# Substitutions in an antibody Fv against a cyanobacterial YlxR domain-containing protein

Target: MSRLPQGYRRCIACRRLAHRQEFWRVIRLASTGAIALDQGEGRSAYLCPTVACFNQGRRKNRLGRALRSAIPDSVWVALEARLSVTICPSLSEGSDG

Starting Fv: VH: EVQLVQSGAEVKKPGESLKISCKGSGYSFTRYWIGWVRQMPGKGLEWMGIINPGNSGTRYSPSFQGQVTISADKSITTAYLQWSSLKASDTAMYYCARGPFSLGPYNFALWGQGTLVTVSS VL: DIVMTQTPLSSPVTLGQPASISCRSSQSGGSSPDAYRSSWLQQRPGQPPRLLIYELVFLASGVPDRFSGSGAGTDFTLKISRVEAEDVGVYYCMQYLKNTYTFGGGTKVEIK

Structure prediction before any mutation:
């Protein structure tokens, strides 16, 4: 197959191939040009929910370049907050999905 | 269509058991958390607990720990809320809601229609 | 115990005028990231809750841009720039902190 499998995307930072549900999705909304997270219609970029990929996406402005838009500081603070939340460890282990 | 469909209204007596359901359809059931929320008549919203349907790991609000059981059967994409012995004070509307598993647990964009439970002698 | 205090409890508003709803968390962990672990819900009469604003500032899908969210630390605000008849209902803030979801007590928006 010469293109990505249906539903699969690459992280803009580390280029890991995975199903889109494993990534943060950042969207420049077609309707308003505003930047949204996870939901909406428009040009999208995908990022692993990891410190390494967060830093690479921010440091080199990869996210802003992929979306062809300035990325508001509120987007970076929201994504950082996701990294620092303790999701209950017992809820995340042993998924057989 | 992506949706959460809850079981129908229940009229029960104190001391009876009850298990209500929340069926998810149109999406990958094990990639989303299911939470349960209580709304007593004329009152606000109260979080009861949350489950990872993939591994059945649960977490309860301290107010509801030991009062209810939350479970899921991923083979039929259904989450459950269960009482072993209902009290009149359990009379309320009960909602299920779905949040993204991998993205942080504060985005419940999809809600069920609610199940009214009435407990009276 | 985390307590979310909403003000006002009731907000009668003239059609087309702005409304503002505030929510304050009692938890002292009021750093900037904590504010982003919050959302606003709308519950129209007889309906289940509906997500309006997530992660402090982002509009949920299908929510008109007359709704906006803001805040810092323990203080969160929902604004409606021009209230319409369909905006009647009860609005709840919610915060996820210390592995616990806490809802505010609700603010009833009604047309006067």
């Amino acid at each position: 197959m010469s293109r990505l499998p249906q539903g699969y995307r690459r992280c803009i930072a580390c280029r890991r191939l995975a199903h889109r549900q494993e990534f943060w999705r950042v969207i420049r909304l077609a309707s308003t040009g505003a930047i949204a997270l996870d939901q909406g219609e428009g040009r999208s970029a995908y990022l692993c929910p990891t410190v390494a990929c967060f830093n690479q996406g921010r440091r080199k402005n990869r996210l802003g370049r992929a979306l062809r838009s300035a990325i508001p500081d509120s987007v970076w603070v929201a994504l950082e907050a996701r990294l620092s939340v303790t999701i209950c460890p017992s809820l995340s282990e042993g998924s057989d999905g | 269509e992506v949706q959460l469909v809850q079981s129908g209204a229940e009229v029960k007596k104190p001391g009876e058991s009850l298990k209500i359901s929340c069926k998810g359809s149109g999406y990958s059931f094990t990639r989303y958390w299911i939470g349960w929320v209580r709304q007593m008549p004329g009152k606000g919203l109260e979080w009861m607990g949350i489950i990872n349907p993939g591994n059945s790991g649960t977490r309860y609000s301290p107010s509801f720990q030991g009062q209810v059981t939350i479970s899921a059967d991923k083979s039929i994409t259904t989450a459950y809320l269960q009482w072993s012995s209902l009290k009149a004070s359990d009379t309320a509307m009960y909602y299920c809601a779905r949040g993204p598993f991998s993205l942080g647990p504060y985005n419940f964009a999809l809600w069920g229609q609610g199940t009214l439970v009435t407990v009276s002698s | 115990d985390i307590v979310m205090t909403q003000t006002p409890l009731s907000s009668p508003v003239t059609l087309g005028q702005p409304a503002s709803i505030s929510c304050r968390s009692s938890q002292s962990g009021g750093s900037s990231p904590d504010a982003y672990r919050s959302s606003w819900l709308q519950q129209r009469p007889g309906q289940p809750p509906r997500l309006l604003i997530y992660e402090l500032v982002f509009l949920a899908s299908g929510v008109p841009d007359r709704f906006s969210g803001s805040g810092a630390g323990t203080d969160f605000t929902l604004k409606i720039s021009r209230v319409e008849a369909e905006d009647v209902g009860v609005y709840y803030c919610m915060q996820y902190l210390k592995n616990t979801y806490t809802f505010g007590g609700g603010t009833k928006v009604e047309i006067k």

The site combines a target helix running from about Ser74 to Ser84, the tail that follows it, and patches around Trp24 and Leu37. Antibody residues are marked heavy or light and numbered sequentially along each chain; unmarked residues are the target's. All structures and binding effects here are computed, not measured.

## Light S32R

Predicted binding after light S32R is better than that of the starting Fv. The CDR-L1 serine only grazes Val77, whereas arginine lies against it and reaches Asp73 for a salt bridge. Length and charge may both help, and the substitution is kept.

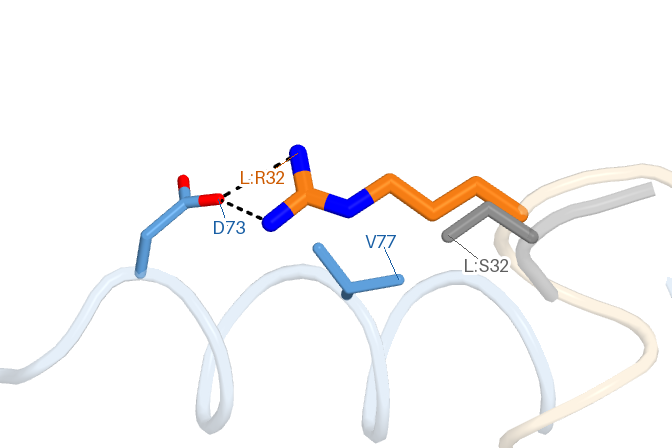
Light S32R beside Asp73 and Val77, with the old side chain gray, the new one orange and target residues blue. The close-ups each come from a single predicted structure, whose polar contacts are dashed; the text follows the consensus of the predictions, so the two can differ.

## Heavy F101S and light P33I

When heavy F101S and light P33I are introduced, the modelled complex is tighter. Heavy Ser101 gives up only a marginal contact with Leu91, while light Ile33 extends proline's contact with Ala81 to Glu80. Elsewhere, heavy Leu103 settles against Phe23 and Trp24. Both substitutions carry forward, though their contributions cannot be separated.

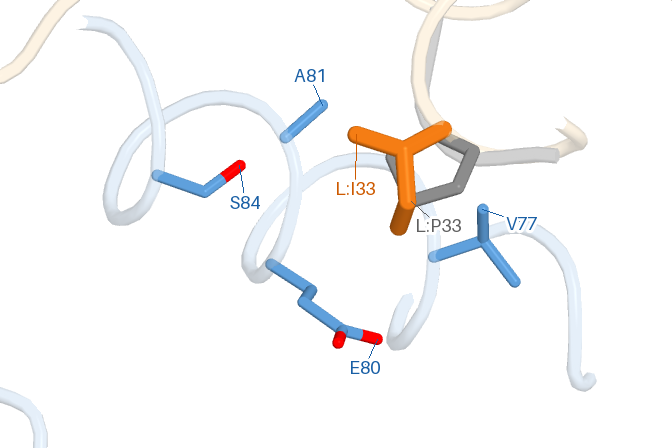
Light P33I with Val77, Glu80, Ala81 and Ser84.

## Light Y36L and V57L

All told, the light Y36L/V57L variant is predicted to bind far more weakly than the best design so far. Light Tyr36 spans Ser74, Val77 and Ala78 on the helix, and leucine keeps only Val77. Light residue 57 skims Ser74 either way, making the lost ring the likelier cause.

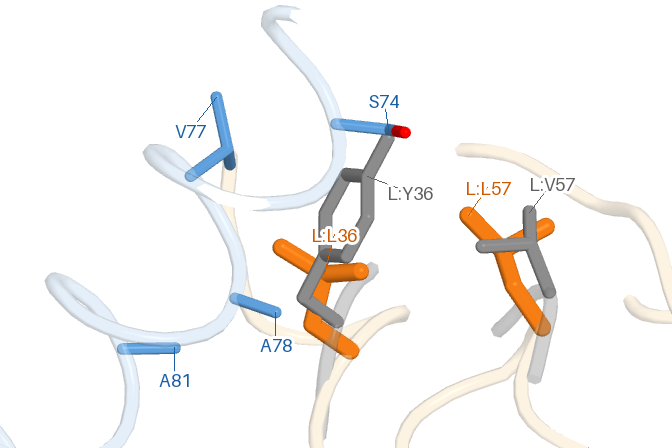
Light Y36L and V57L with Ser74, Val77, Ala78 and Ala81.

## Light E55W and N99F

Computed binding strength with light E55W and N99F is far lower than for the best design so far. Tryptophan still lies against the helix but forfeits glutamate's salt bridge to Arg82. Phenylalanine covers Thr86 through Cys88 but loses asparagine's hydrogen bond to the Cys88 backbone. Extra hydrophobic contact apparently cannot compensate.

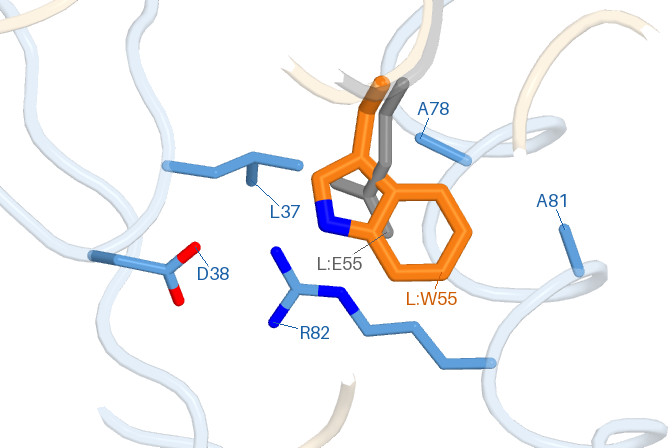
Light E55W with Asp38, Ala78, Ala81 and Arg82.

## Heavy P105S

Predicted binding after heavy P105S is on par with the best design so far. Proline rests on Arg82, which serine hardly reaches. The light chain gains packing against Val77 and Leu37 but loses polar links to Asp73 and Asp38. These changes may cancel, and proline stays.

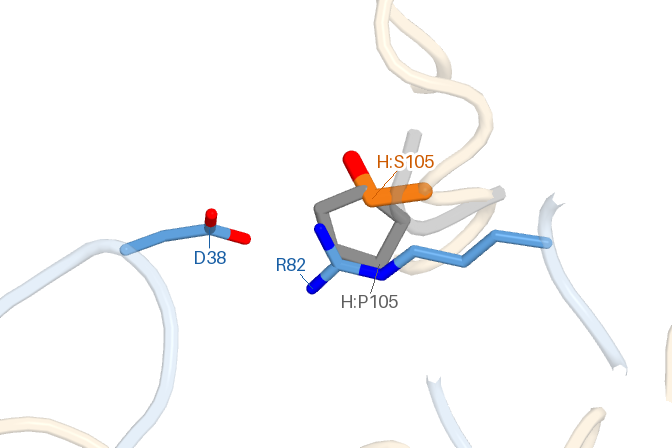
Heavy P105S with Asp38 and Arg82.

## Heavy T30K

When heavy T30K is introduced, the modelled complex is about as tight as before. Threonine brushes Asp96, and lysine brushes Ser95 and Gly97. Neither takes hold of the target's C-terminus, and threonine is retained.

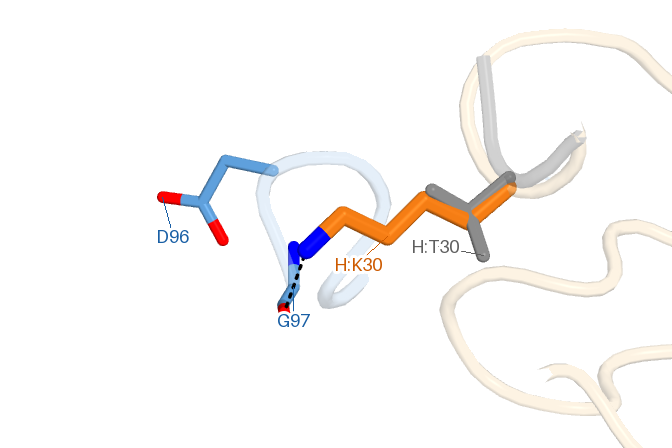
Heavy T30K with Asp96 and Gly97.

## Heavy P100Y

Overall, the heavy P100Y variant is expected to bind more strongly, becoming the best design so far. This CDR-H3 proline has no stable target contact. Tyrosine lies against Leu37 and Gln39 and hydrogen-bonds to both backbones, while its own main chain also bonds to Gln39. Engaging this stretch seems to outweigh heavy Leu103's lost backbone bond to Trp24.

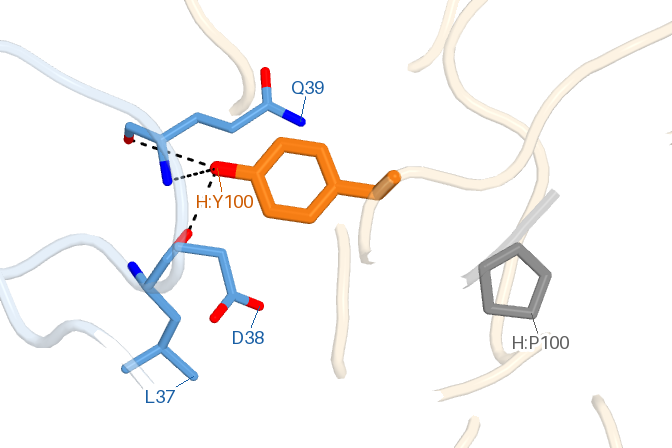
Heavy P100Y with Leu37, Asp38 and Gln39, the previous Fv superposed on the new pose.

## Light Y54L

Predicted affinity with light Y54L is lower than for the best design so far. This framework tyrosine sits against Leu37 and hydrogen-bonds to its backbone. Leucine, shorter and lacking a hydroxyl, does neither, which probably explains the drop.

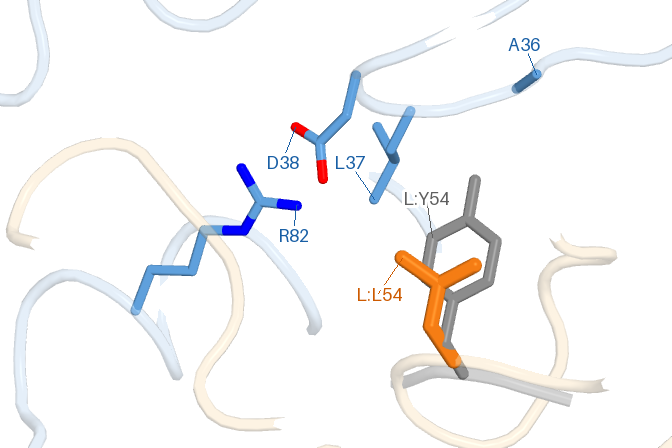
Light Y54L with Ala36, Leu37, Asp38 and Arg82.

## Light Y36K and N99S

Computed binding after light Y36K and N99S is far worse than that of the best design so far. Lysine, like leucine earlier, holds only Val77 of the ring's footprint. Serine loses asparagine's packing and hydrogen bond at Cys88. Either loss could be responsible.

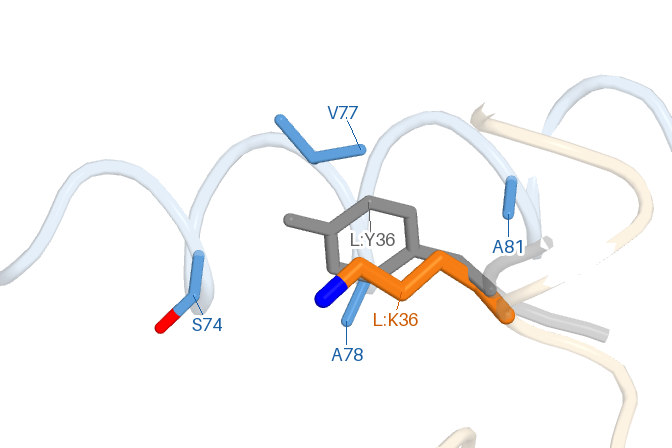
Light Y36K with Ser74, Val77, Ala78 and Ala81.

## Heavy W33Y

With heavy W33Y in place, the predicted complex is weaker. Both rings contact Leu91 and hydrogen-bond to its backbone, so the local contacts do not explain the result. Heavy Tyr100 does lose its packing against Gln39, a possible indirect cost.

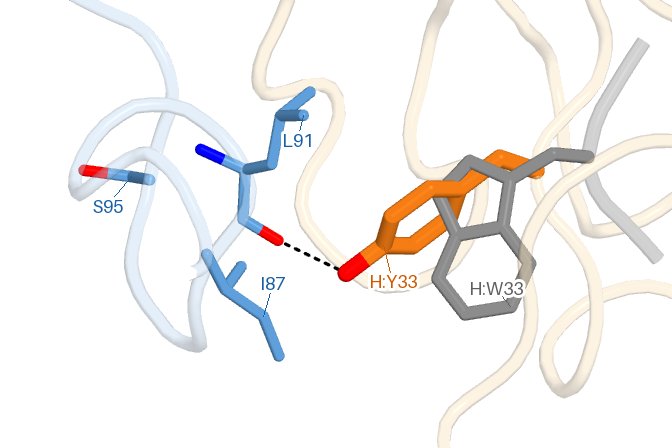
Heavy W33Y with Ile87, Leu91 and Ser95.

## Light Y36S and R37Y

Taken together, light Y36S and R37Y are predicted to weaken binding greatly. Serine scarcely reaches the helix. The new tyrosine keeps arginine's packing against Ala81 and Val85, but not its hydrogen bonds to Ser84 and the Ala81 backbone. A ring one position along apparently cannot replace the original pair.

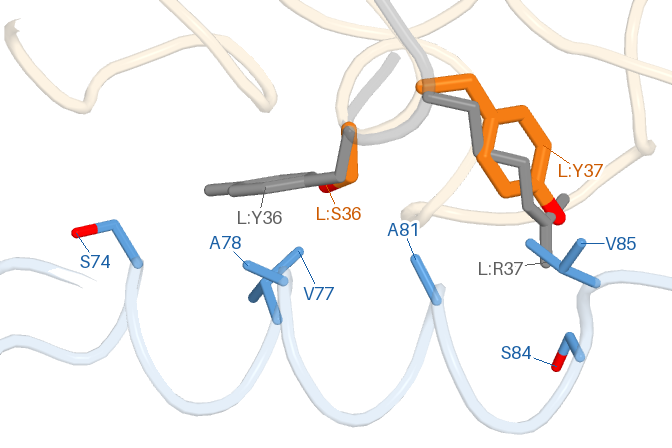
Light Y36S and R37Y with Val77, Ala81, Ser84 and Val85.

## Light E55W and F58I

Modelled binding strength with light E55W and F58I seems far lower than for the best design so far. The substitutions remove the carboxylate that pairs with Arg82 and the ring that covers Leu37, Val75 and Ala78. Neither new side chain can be placed reliably, so any structural explanation is tentative.

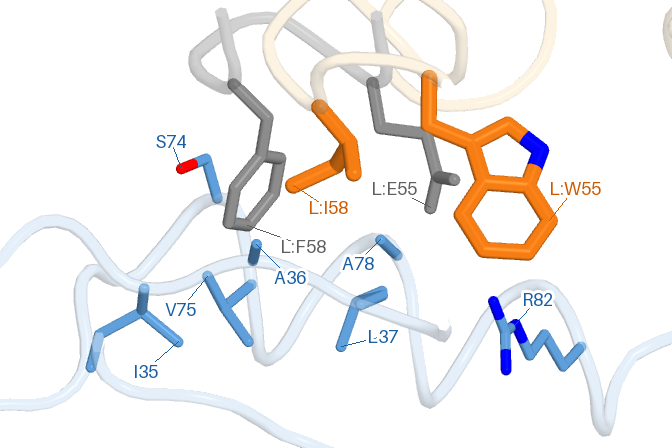
Light E55W and F58I with Leu37, Val75, Ala78 and Arg82.

## Heavy R59S

Predicted binding after heavy R59S falls below that of the best design so far. Serine still contacts Leu91, but heavy Trp33 loses its hydrogen bond there, and the CDR-H3 contacts rearrange. The long arginine may help hold the target's tail in position.

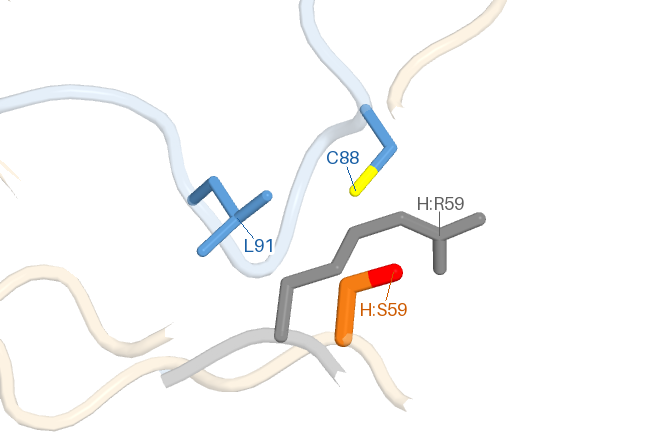
Heavy R59S with Cys88 and Leu91.

## Heavy Y100L

When heavy Y100L is introduced, computed affinity is essentially unchanged. Leucine loses tyrosine's hydrogen bonds yet fits against Asp38 and Gln39, suggesting that covering this stretch matters more than bonding to it. Tyrosine stays.

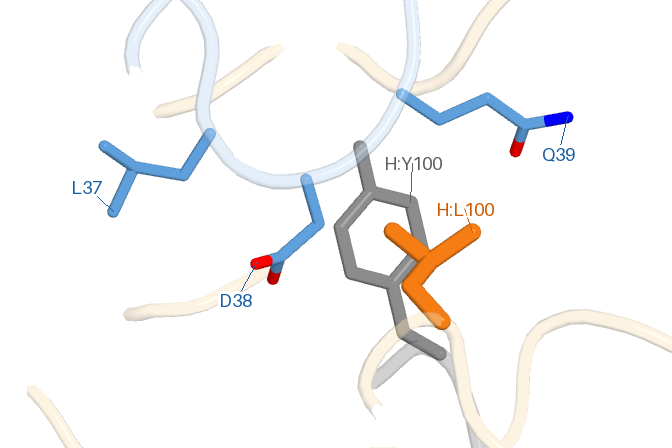
Heavy Y100L with Leu37, Asp38 and Gln39.

## Heavy Y100R

All told, the heavy Y100R variant is predicted to bind more weakly. Arginine leaves Leu37 and Gln39 to bond with the Arg82 backbone. The pose shifts, costing heavy-chain contacts with Gln21 and Ser90. Unlike tyrosine and leucine, this charged side chain seems unable to settle near Gln39.

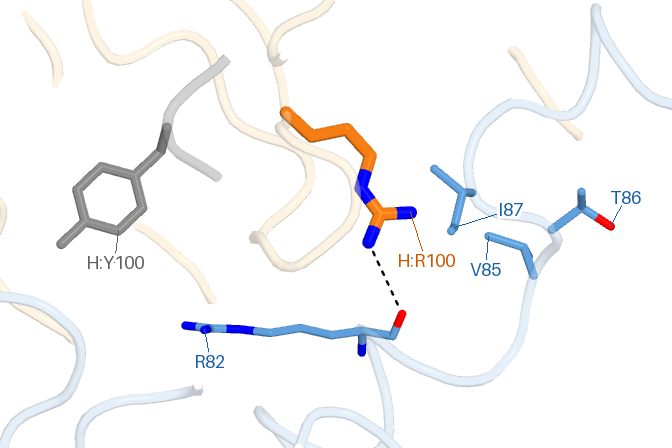
Heavy Y100R with Arg82, Val85, Thr86 and Ile87, the previous Fv superposed on the new pose.

## Light S32R and P33I with heavy P100Y and F101S

The best design overall carries these four substitutions: VH: EVQLVQSGAEVKKPGESLKISCKGSGYSFTRYWIGWVRQMPGKGLEWMGIINPGNSGTRYSPSFQGQVTISADKSITTAYLQWSSLKASDTAMYYCARGYSSLGPYNFALWGQGTLVTVSS VL: DIVMTQTPLSSPVTLGQPASISCRSSQSGGSRIDAYRSSWLQQRPGQPPRLLIYELVFLASGVPDRFSGSGAGTDFTLKISRVEAEDVGVYYCMQYLKNTYTFGGGTKVEIK

It is predicted to bind far better than the starting Fv, and its interface is modelled with confidence.

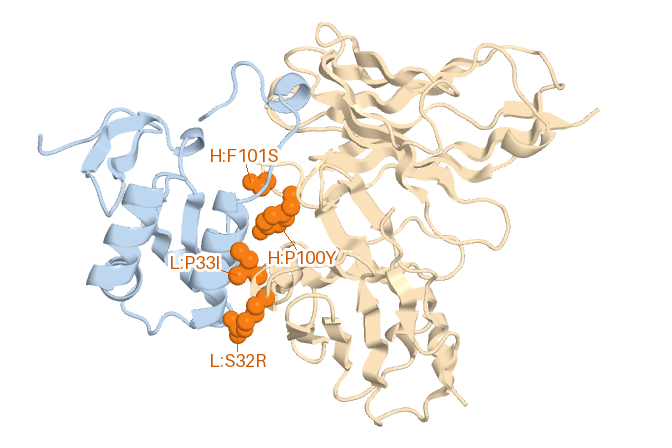
The final complex, with the target pale blue, the Fv pale orange and substituted side chains as orange spheres.

Along the target helix, the predictions favor broad coverage: tyrosine at light 36, probably phenylalanine at light 58, and larger side chains such as light Arg32 and Ile33, although the Asp73 salt bridge does not persist in the final model. They also favor polar partners: light Glu55 for Arg82, light Arg37 for Ala81 and Ser84, and light Asn99 for Cys88. Except for light Arg32, these preferences are inferred from paired substitutions.

From Leu37 to Gln39, the models prefer light Tyr54 and a bulky, uncharged residue at heavy 100. Around Leu91, they prefer heavy Trp33 and Arg59, while heavy 30 and 105 tolerate the substitutions tried. They argue against arginine at heavy 100, shrinking the side chains that cover the helix, Leu37 or Leu91, and trading polar partners for aromatic bulk.